Q: The target is a nucleotidyltransferase domain-containing protein from Bacillota: MGQYQQKTPEFLIEYVKRISTILQDDFIAAKLYGSFARGEQTDDSDIDIVIFTKKTQDQYISLMKKIVDVTMEYNDKYNVWISPVFQNYELFKQREKIVPYYQNIQKEGIRIG

The starting design is a 64-residue minibinder: QEEKKRKKKERKLKQMERFFKRYIQILIQLLQFPTDPDERKEYYKAIHPLIPFFREFIKEFEDQ

Predicted structure:
Amino acid sequence: MGQYQQKTPEFLIEYVKRISTILQDDFIAAKLYGSFARGEQTDDSDIDIVIFTKKTQDQYISLMKKIVDVTMEYNDKYNVWISPVFQNYELFKQREKIVPYYQNIQKEGIRIG
Amino acid sequence: QEEKKRKKKERKLKQMERFFKRYIQILIQLLQFPTDPDERKEYYKAIHPLIPFFREFIKEFEDQ
């Protein structure tokens, strides 16, 4: 009686947990989107993940280094191309029905953390 | 051991290239949509901190 949808790989859930630990209270949510969320991925496809945050990105340069290091760890271990992007959540909510990039996330995004 | 180290460096550089391209693609999408000037400024604020990060990556690559 399980769901018909594709299961999110366990390593992506683990990856997002590592990211949320780095971001602490600033972390709101993460969604898988793009070809991987639609089940249309190829071996060379990015695994597109949007990470919603409370603050703007202008103070995250040192955290970005840590995020990239963790991302590369998982990409190397599982031979994939995770591509994280930070997004201020309030701006996304304001524009999600208008901006095509945000519309795609809203329509096809799969909550993974 | 040297081949393994070389492949790891090549993959790291390819990952950084993919990160940079993805962020630029997203910025282009955000800036192409008709928005008022204040909203465009907010999109730049979302991307602006990444510019020095990518510049440092390019510097490291050129210096080996």

How does it sit on the target?

A: Every structure here is computed, and every verdict on binding comes from those models, not from measurement. The binder's first helix sets R11, R18 and R22 against target aspartates, F19 against target V68, T71 and P84, and I26 and L30 beside target Y101. Its second helix rests L50 and F53 on target M64.

Q: Binder K12 touches target M72, Q29 touches target Y101, and A46 grazes target Q57. K12W+Q29W+A46T would impair recognition. True?

A: Not true; predicted recognition stays steady, so the starting design remains. Both tryptophans keep the old partners, and T46 only brushes target F86 and Q87. The extra bulk seems to add little.

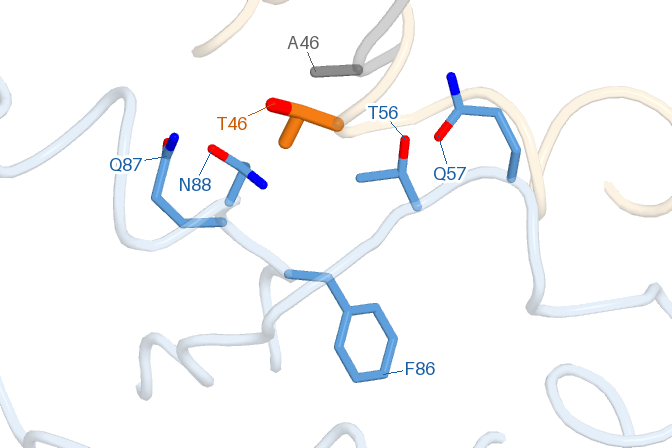
A46T is shown with the old side chain in gray, the new one in orange, and target residues including Q57, F86 and Q87 in blue. Throughout, dashed lines are the polar contacts of just the one model drawn; the discussion ignores those that don't recur across predictions.

Q: Binder K14 and Q15 lean on target W81, Q15 also meets target M72 and D76, and Y43 touches target L91. Might K14E+Q15T+Y43F bind more poorly?

A: Yes, poorer binding is expected. No reliable pose emerges, so contacts cannot explain the loss.

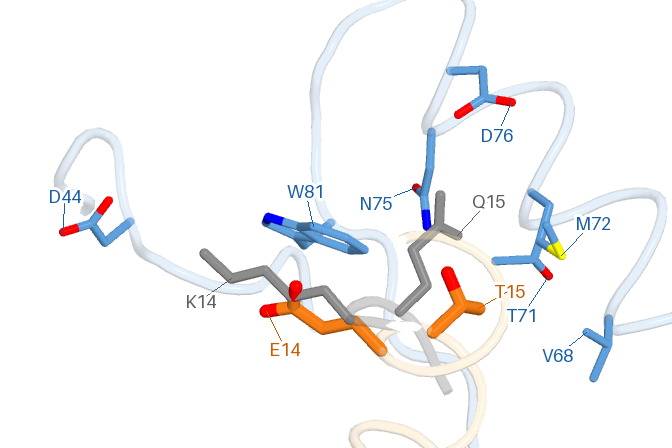
Q15T and K14E are shown near target M72, D76 and W81.

Q: Binder R18 pairs with target D44 and D46, F19 sits against target V68 and P84, and F33 against target V99 and P100. Is R18Y+F19M+F33V worse than the best design so far?

A: Yes, it is predicted to bind worse, and its placement is uncertain. Losing arginine's salt bridges may contribute, though no mutation is isolated.

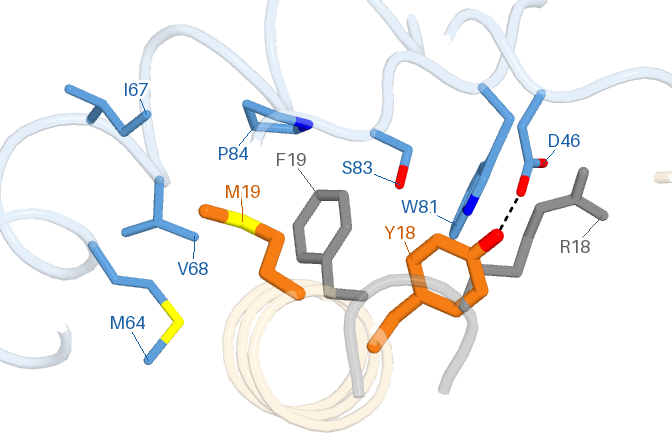
F19M and R18Y are shown near target D46, V68, W81 and P84.

Q: Binder F19 and F53 share target V68, while R22 pairs with target D48. What's the likely effect of F19G+R22S+F53W?

A: Likely a large loss in binding, with no dependable pose. Glycine removes packing and can loosen a helix, and serine drops a charge; either could contribute.

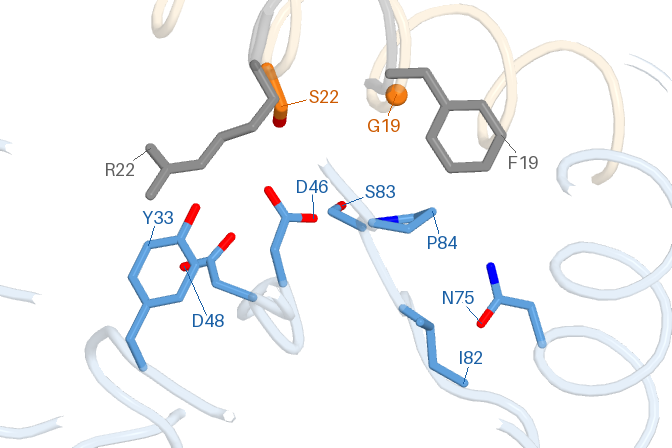
F19G and R22S are overlaid on the earlier pose near target D46, D48 and P84.

Q: Binder Y23 touches target V85 and hydrogen-bonds to the target's F86 backbone, P34 grazes target R95, and Y43 meets target L91. Y23N+P34S+Y43F would impair recognition. True?

A: Not true; predicted recognition improves, and all three carry forward. F43 keeps target L91, while N23 and S34 make little contact. Binder R22 gains target D46 and V85, so perhaps a smaller residue at 23 lets the helix settle differently.

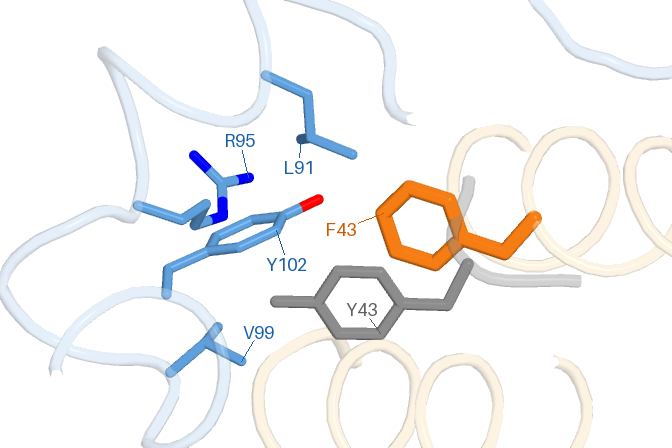
Y43F is shown near target L91 and R95.

Q: Binder K12 touches target M72, I26 touches target V85 and Y101, and F53 touches target K65 and V68. Might K12Y+I26L+F53W bind more poorly?

A: No; predicted binding is similar, and the candidate is not kept. Y12 and W53 retain the same partners, while L26 trades target V85 for Q87 and Y102, apparently an even exchange.

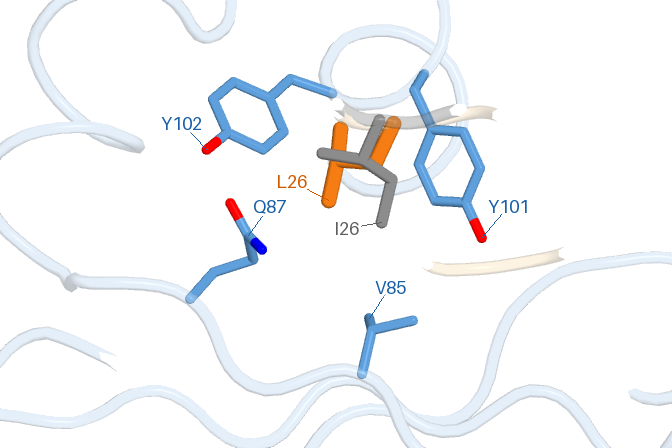
I26L is shown near target V85, Q87, Y101 and Y102.

Q: Binder K14 rests on target W81, while Q29 and F33 cover the target's I98 to Y101 stretch. Is K14V+Q29I+F33L worse than the best design so far?

A: Yes, modelled binding is worse. V14 keeps target W81, but I29 and L33 largely let go of that stretch. Isoleucine cannot make glutamine's hydrogen bond to the target's Y101 backbone, which may matter.

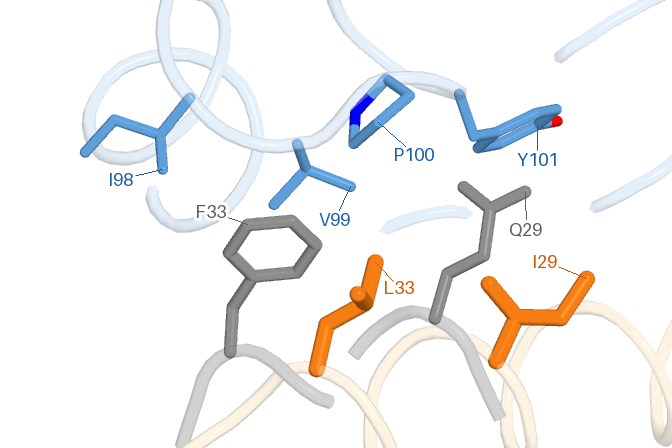
F33L and Q29I are shown near target I98, V99, P100 and Y101.

Q: Binder I26 meets target V85 and Y101, L30 meets target L91, V99 and Y102, and F53 meets target K65 and V68. What's the likely effect of I26L+L30I+F53W?

A: Likely a loss in binding. L26 keeps only target Y101, and I30 only target Y102. The other two mutations are tolerated alongside K12Y, so suspicion falls on L30I, whose branch near the backbone may fit poorly.

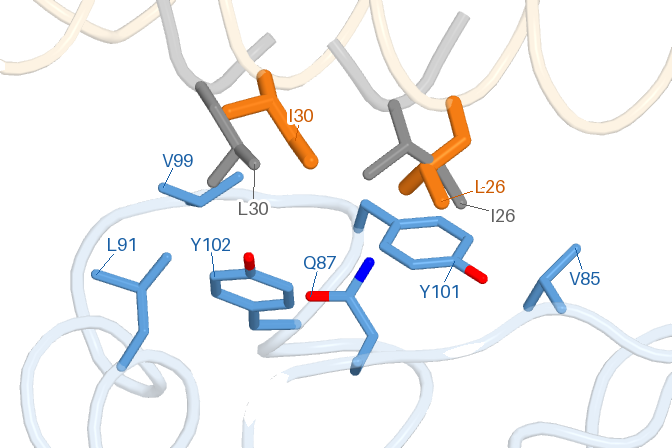
L30I and I26L are shown near target L91, Y101 and Y102.

Q: Binder K8 has no lasting contact, K12 touches target M72, and Q15 touches target M72, N75 and W81. K8R+K12D+Q15T would impair recognition. True?

A: Not true; recognition is predicted to improve, and all three are kept. R8 forms a salt bridge with target D76 as binder R11 gives one up. D12 stays on target M72, and T15 touches target T71 and hydrogen-bonds to N75. These polar links plausibly help.

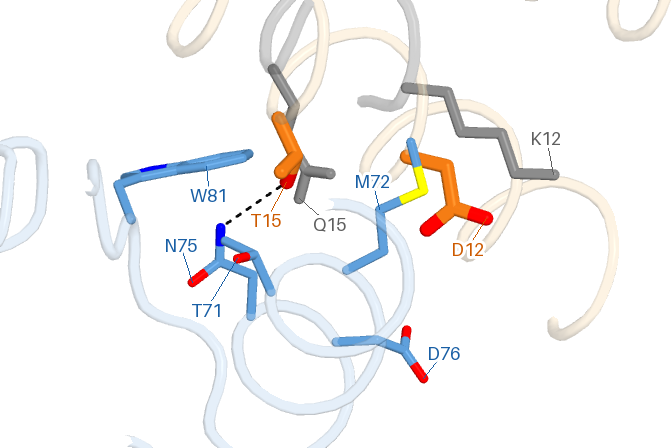
Q15T and K12D are shown near target T71, M72 and N75.

Q: Binder E39 pairs with target R95, L50 touches target M64, and F57 touches target M72. Might E39M+L50K+F57A bind more poorly?

A: Yes, far poorer binding is expected, with no trustworthy pose. Removing a salt bridge, placing a charge by methionine and deleting a ring could each hurt.

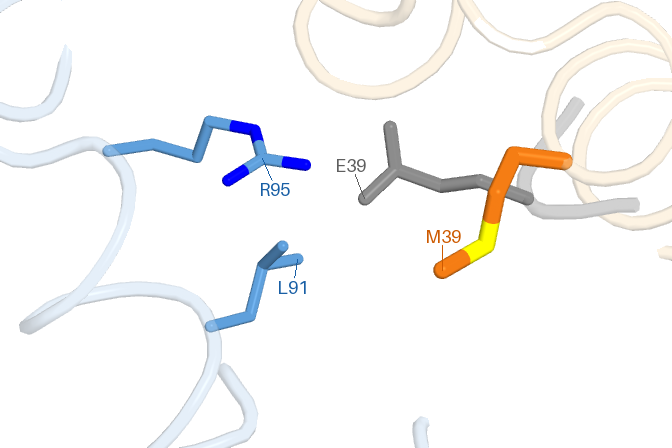
E39M is overlaid on the earlier pose near target L91 and R95.

Q: Binder R8 pairs with target D76, R11 hydrogen-bonds to target N75, N79 and V80, and I26 meets target V85 and Y101. Is R8E+R11F+I26L worse than the best design so far?

A: Yes, it is predicted to bind worse. L26 adds target Y102, but E8 hardly reaches target D76, and F11 packs without hydrogen bonds. The lost polar contacts are the likely cost.

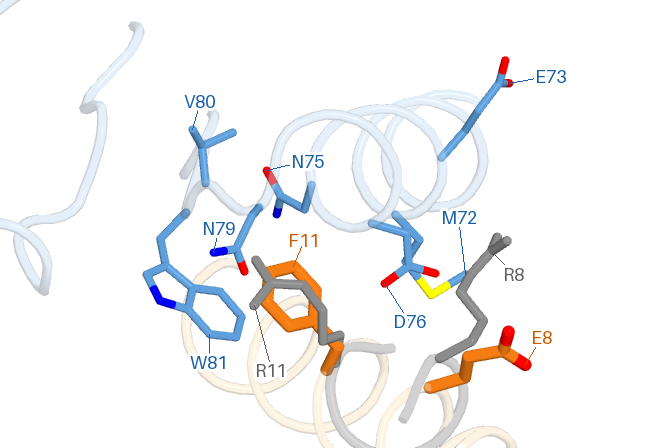
R11F and R8E are shown near target D76, N79 and W81.

Q: Binder R18 pairs with target D46 and E39 with target R95, while I26 lies against target V85 and Y101. What's the likely effect of R18Y+I26Y+E39Q?

A: Likely a large loss in binding. The pose is unresolved, but the charges behind both salt bridges are gone, and tyrosine may crowd position 26.

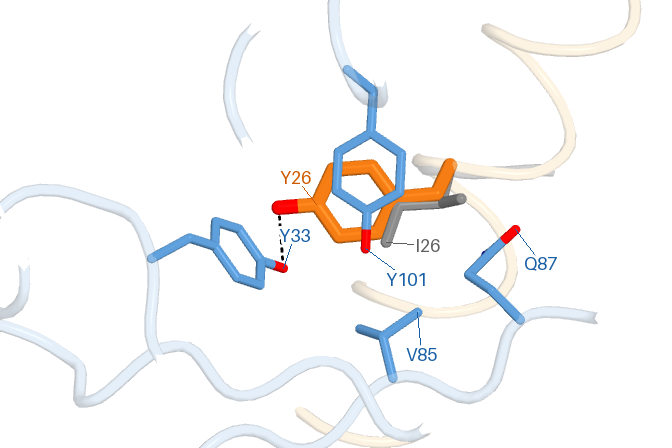
I26Y is shown near target V85, Q87 and Y101.

Q: Binder R8 pairs with target D76, R11 bonds around target N79, and E39 pairs with target R95. R8F+R11L+E39Y would impair recognition. True?

A: True, predicted recognition is severely impaired, and no clear pose forms. Uncharged, largely hydrophobic replacements probably suit these polar partners badly.

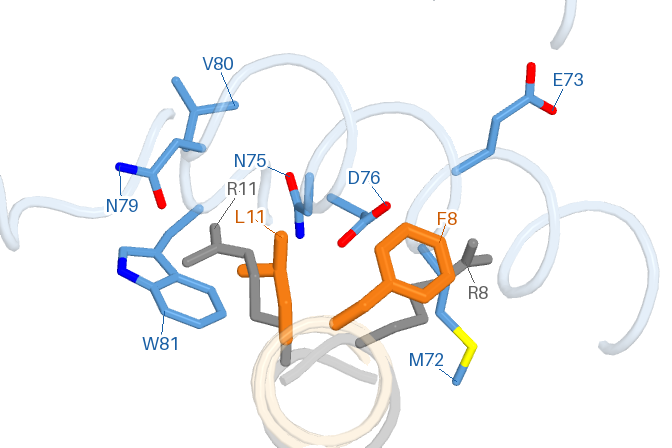
R11L and R8F are overlaid on the earlier pose near target D76, N79 and W81.

Q: Binder I26 touches target V85 and Y101, F33 covers target I98 to P100, and P52 has no regular partner. Might I26N+F33S+P52A bind more poorly?

A: No; better binding is expected, and all three carry forward. N26 keeps the packing and hydrogen-bonds to target Q87 and Y102, while binder N23 bonds to the target backbone at P84 and F86. S33 makes only light contact. The new bonds may help, as may A52, which still lacks a partner but suits a helix better than proline.

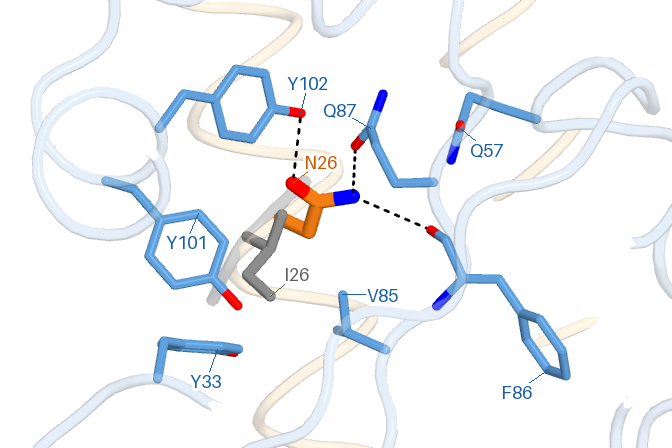
I26N is shown near target V85, Q87, Y101 and Y102.

Q: Binder R11 pairs with target D76, L30 touches target Q57, L91 and Y102, and E42 meets target T56 and D58. Is R11D+L30S+E42L worse than the best design so far?

A: Yes, computed binding is worse. D11 faces the like charge of target D76, S30 keeps only target Y102, through a hydrogen bond, and L42 loses contact. Repulsion and lost packing are plausible causes.

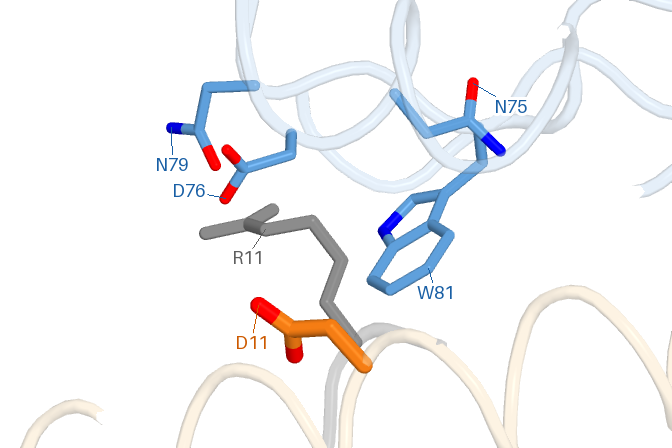
R11D is shown near target D76, N79 and W81.

Q: Binder F19 touches target M64, V68, P84 and F86, R22 pairs with target D46 and D48, and F57 meets target M72. What's the likely effect of F19V+R22G+F57L?

A: Likely no real change in predicted binding, so it is not kept. V19 retains only target P84, and G22 loses the salt bridges. Binder L57 and F54 now reach target V68, perhaps compensating, but the contacts do not fully explain this tolerance.

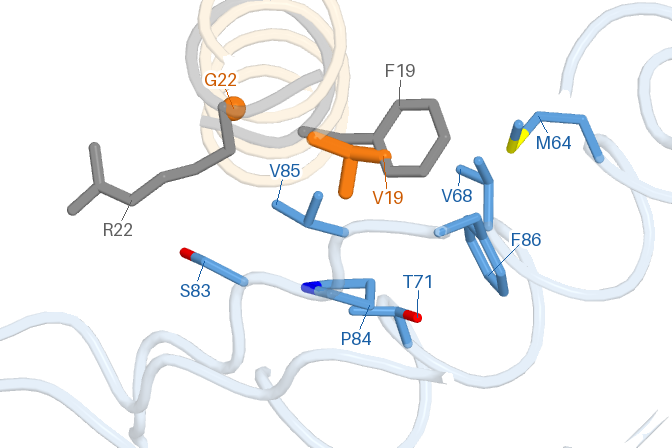
F19V and R22G are shown near target V68, P84 and V85.

Q: Binder K14 rests on target W81, E42 bonds to target T56 beside the acidic D58, and P49 touches target I61. K14E+E42S+P49Q would impair recognition. True?

A: Not true; predicted recognition improves, and all three are kept. E14 stays on target W81, S42 hydrogen-bonds to target D58, and Q49 bonds to that residue's backbone. Trading repulsion for hydrogen bonds probably helps, as might removing a helical proline.

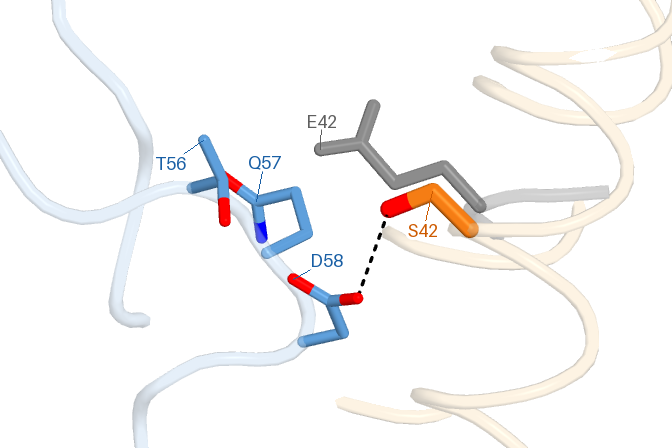
E42S is shown near target T56, Q57 and D58.

Q: Which design is best overall?

A: The one just reached, which has a confidently modelled interface and far better predicted binding than the start: QEEKKRKRKERDLETMERFFKRNIQNLIQLLQSSTDPDERKSFYKAIHQLIAFFREFIKEFEDQ

It carries K8R+K12D+K14E+Q15T+Y23N+I26N+F33S+P34S+E42S+Y43F+P49Q+P52A. That includes K14E+Q15T+Y43F, a predicted loss on the starting design, so context appears to matter.

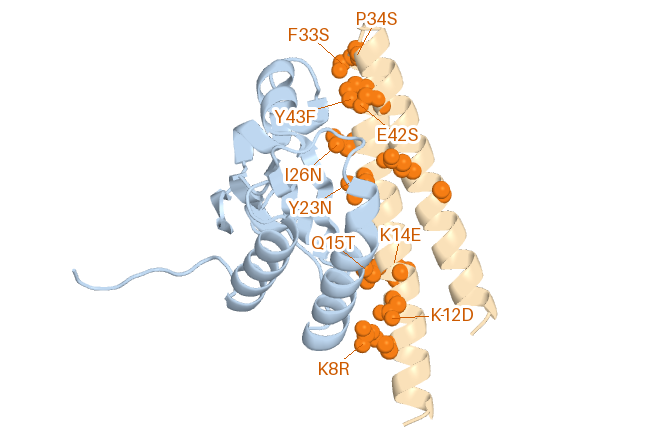
The final complex shows the target in pale blue and the binder in pale orange, with changed side chains as orange spheres.

Q: What does this target want from a binder?

A: The predictions favor arginines at binder positions 8, 11 and 18, facing target D76, N79, D44 and D46, and glutamate at 39 for target R95. They favor neutral hydrogen-bonding side chains at 15 for target N75, at 23 and 26 for the target's P84 to Q87 strand and Y102, and at 42 and 49 for target D58. Hydrophobic packing comes from binder L30 and F43 on target L91, and from L50, F53 and F57 along the target's M64 to M72 helix. Binder F19 and R22 make extensive contacts, yet appear replaceable alongside F57L.

The predictions disfavor acids facing target D76 or D58, removing the charges at binder positions 8, 11, 18 and 39, lysine at 50, and isoleucine or serine at 30. Because the mutations come in groups, each preference remains an inference.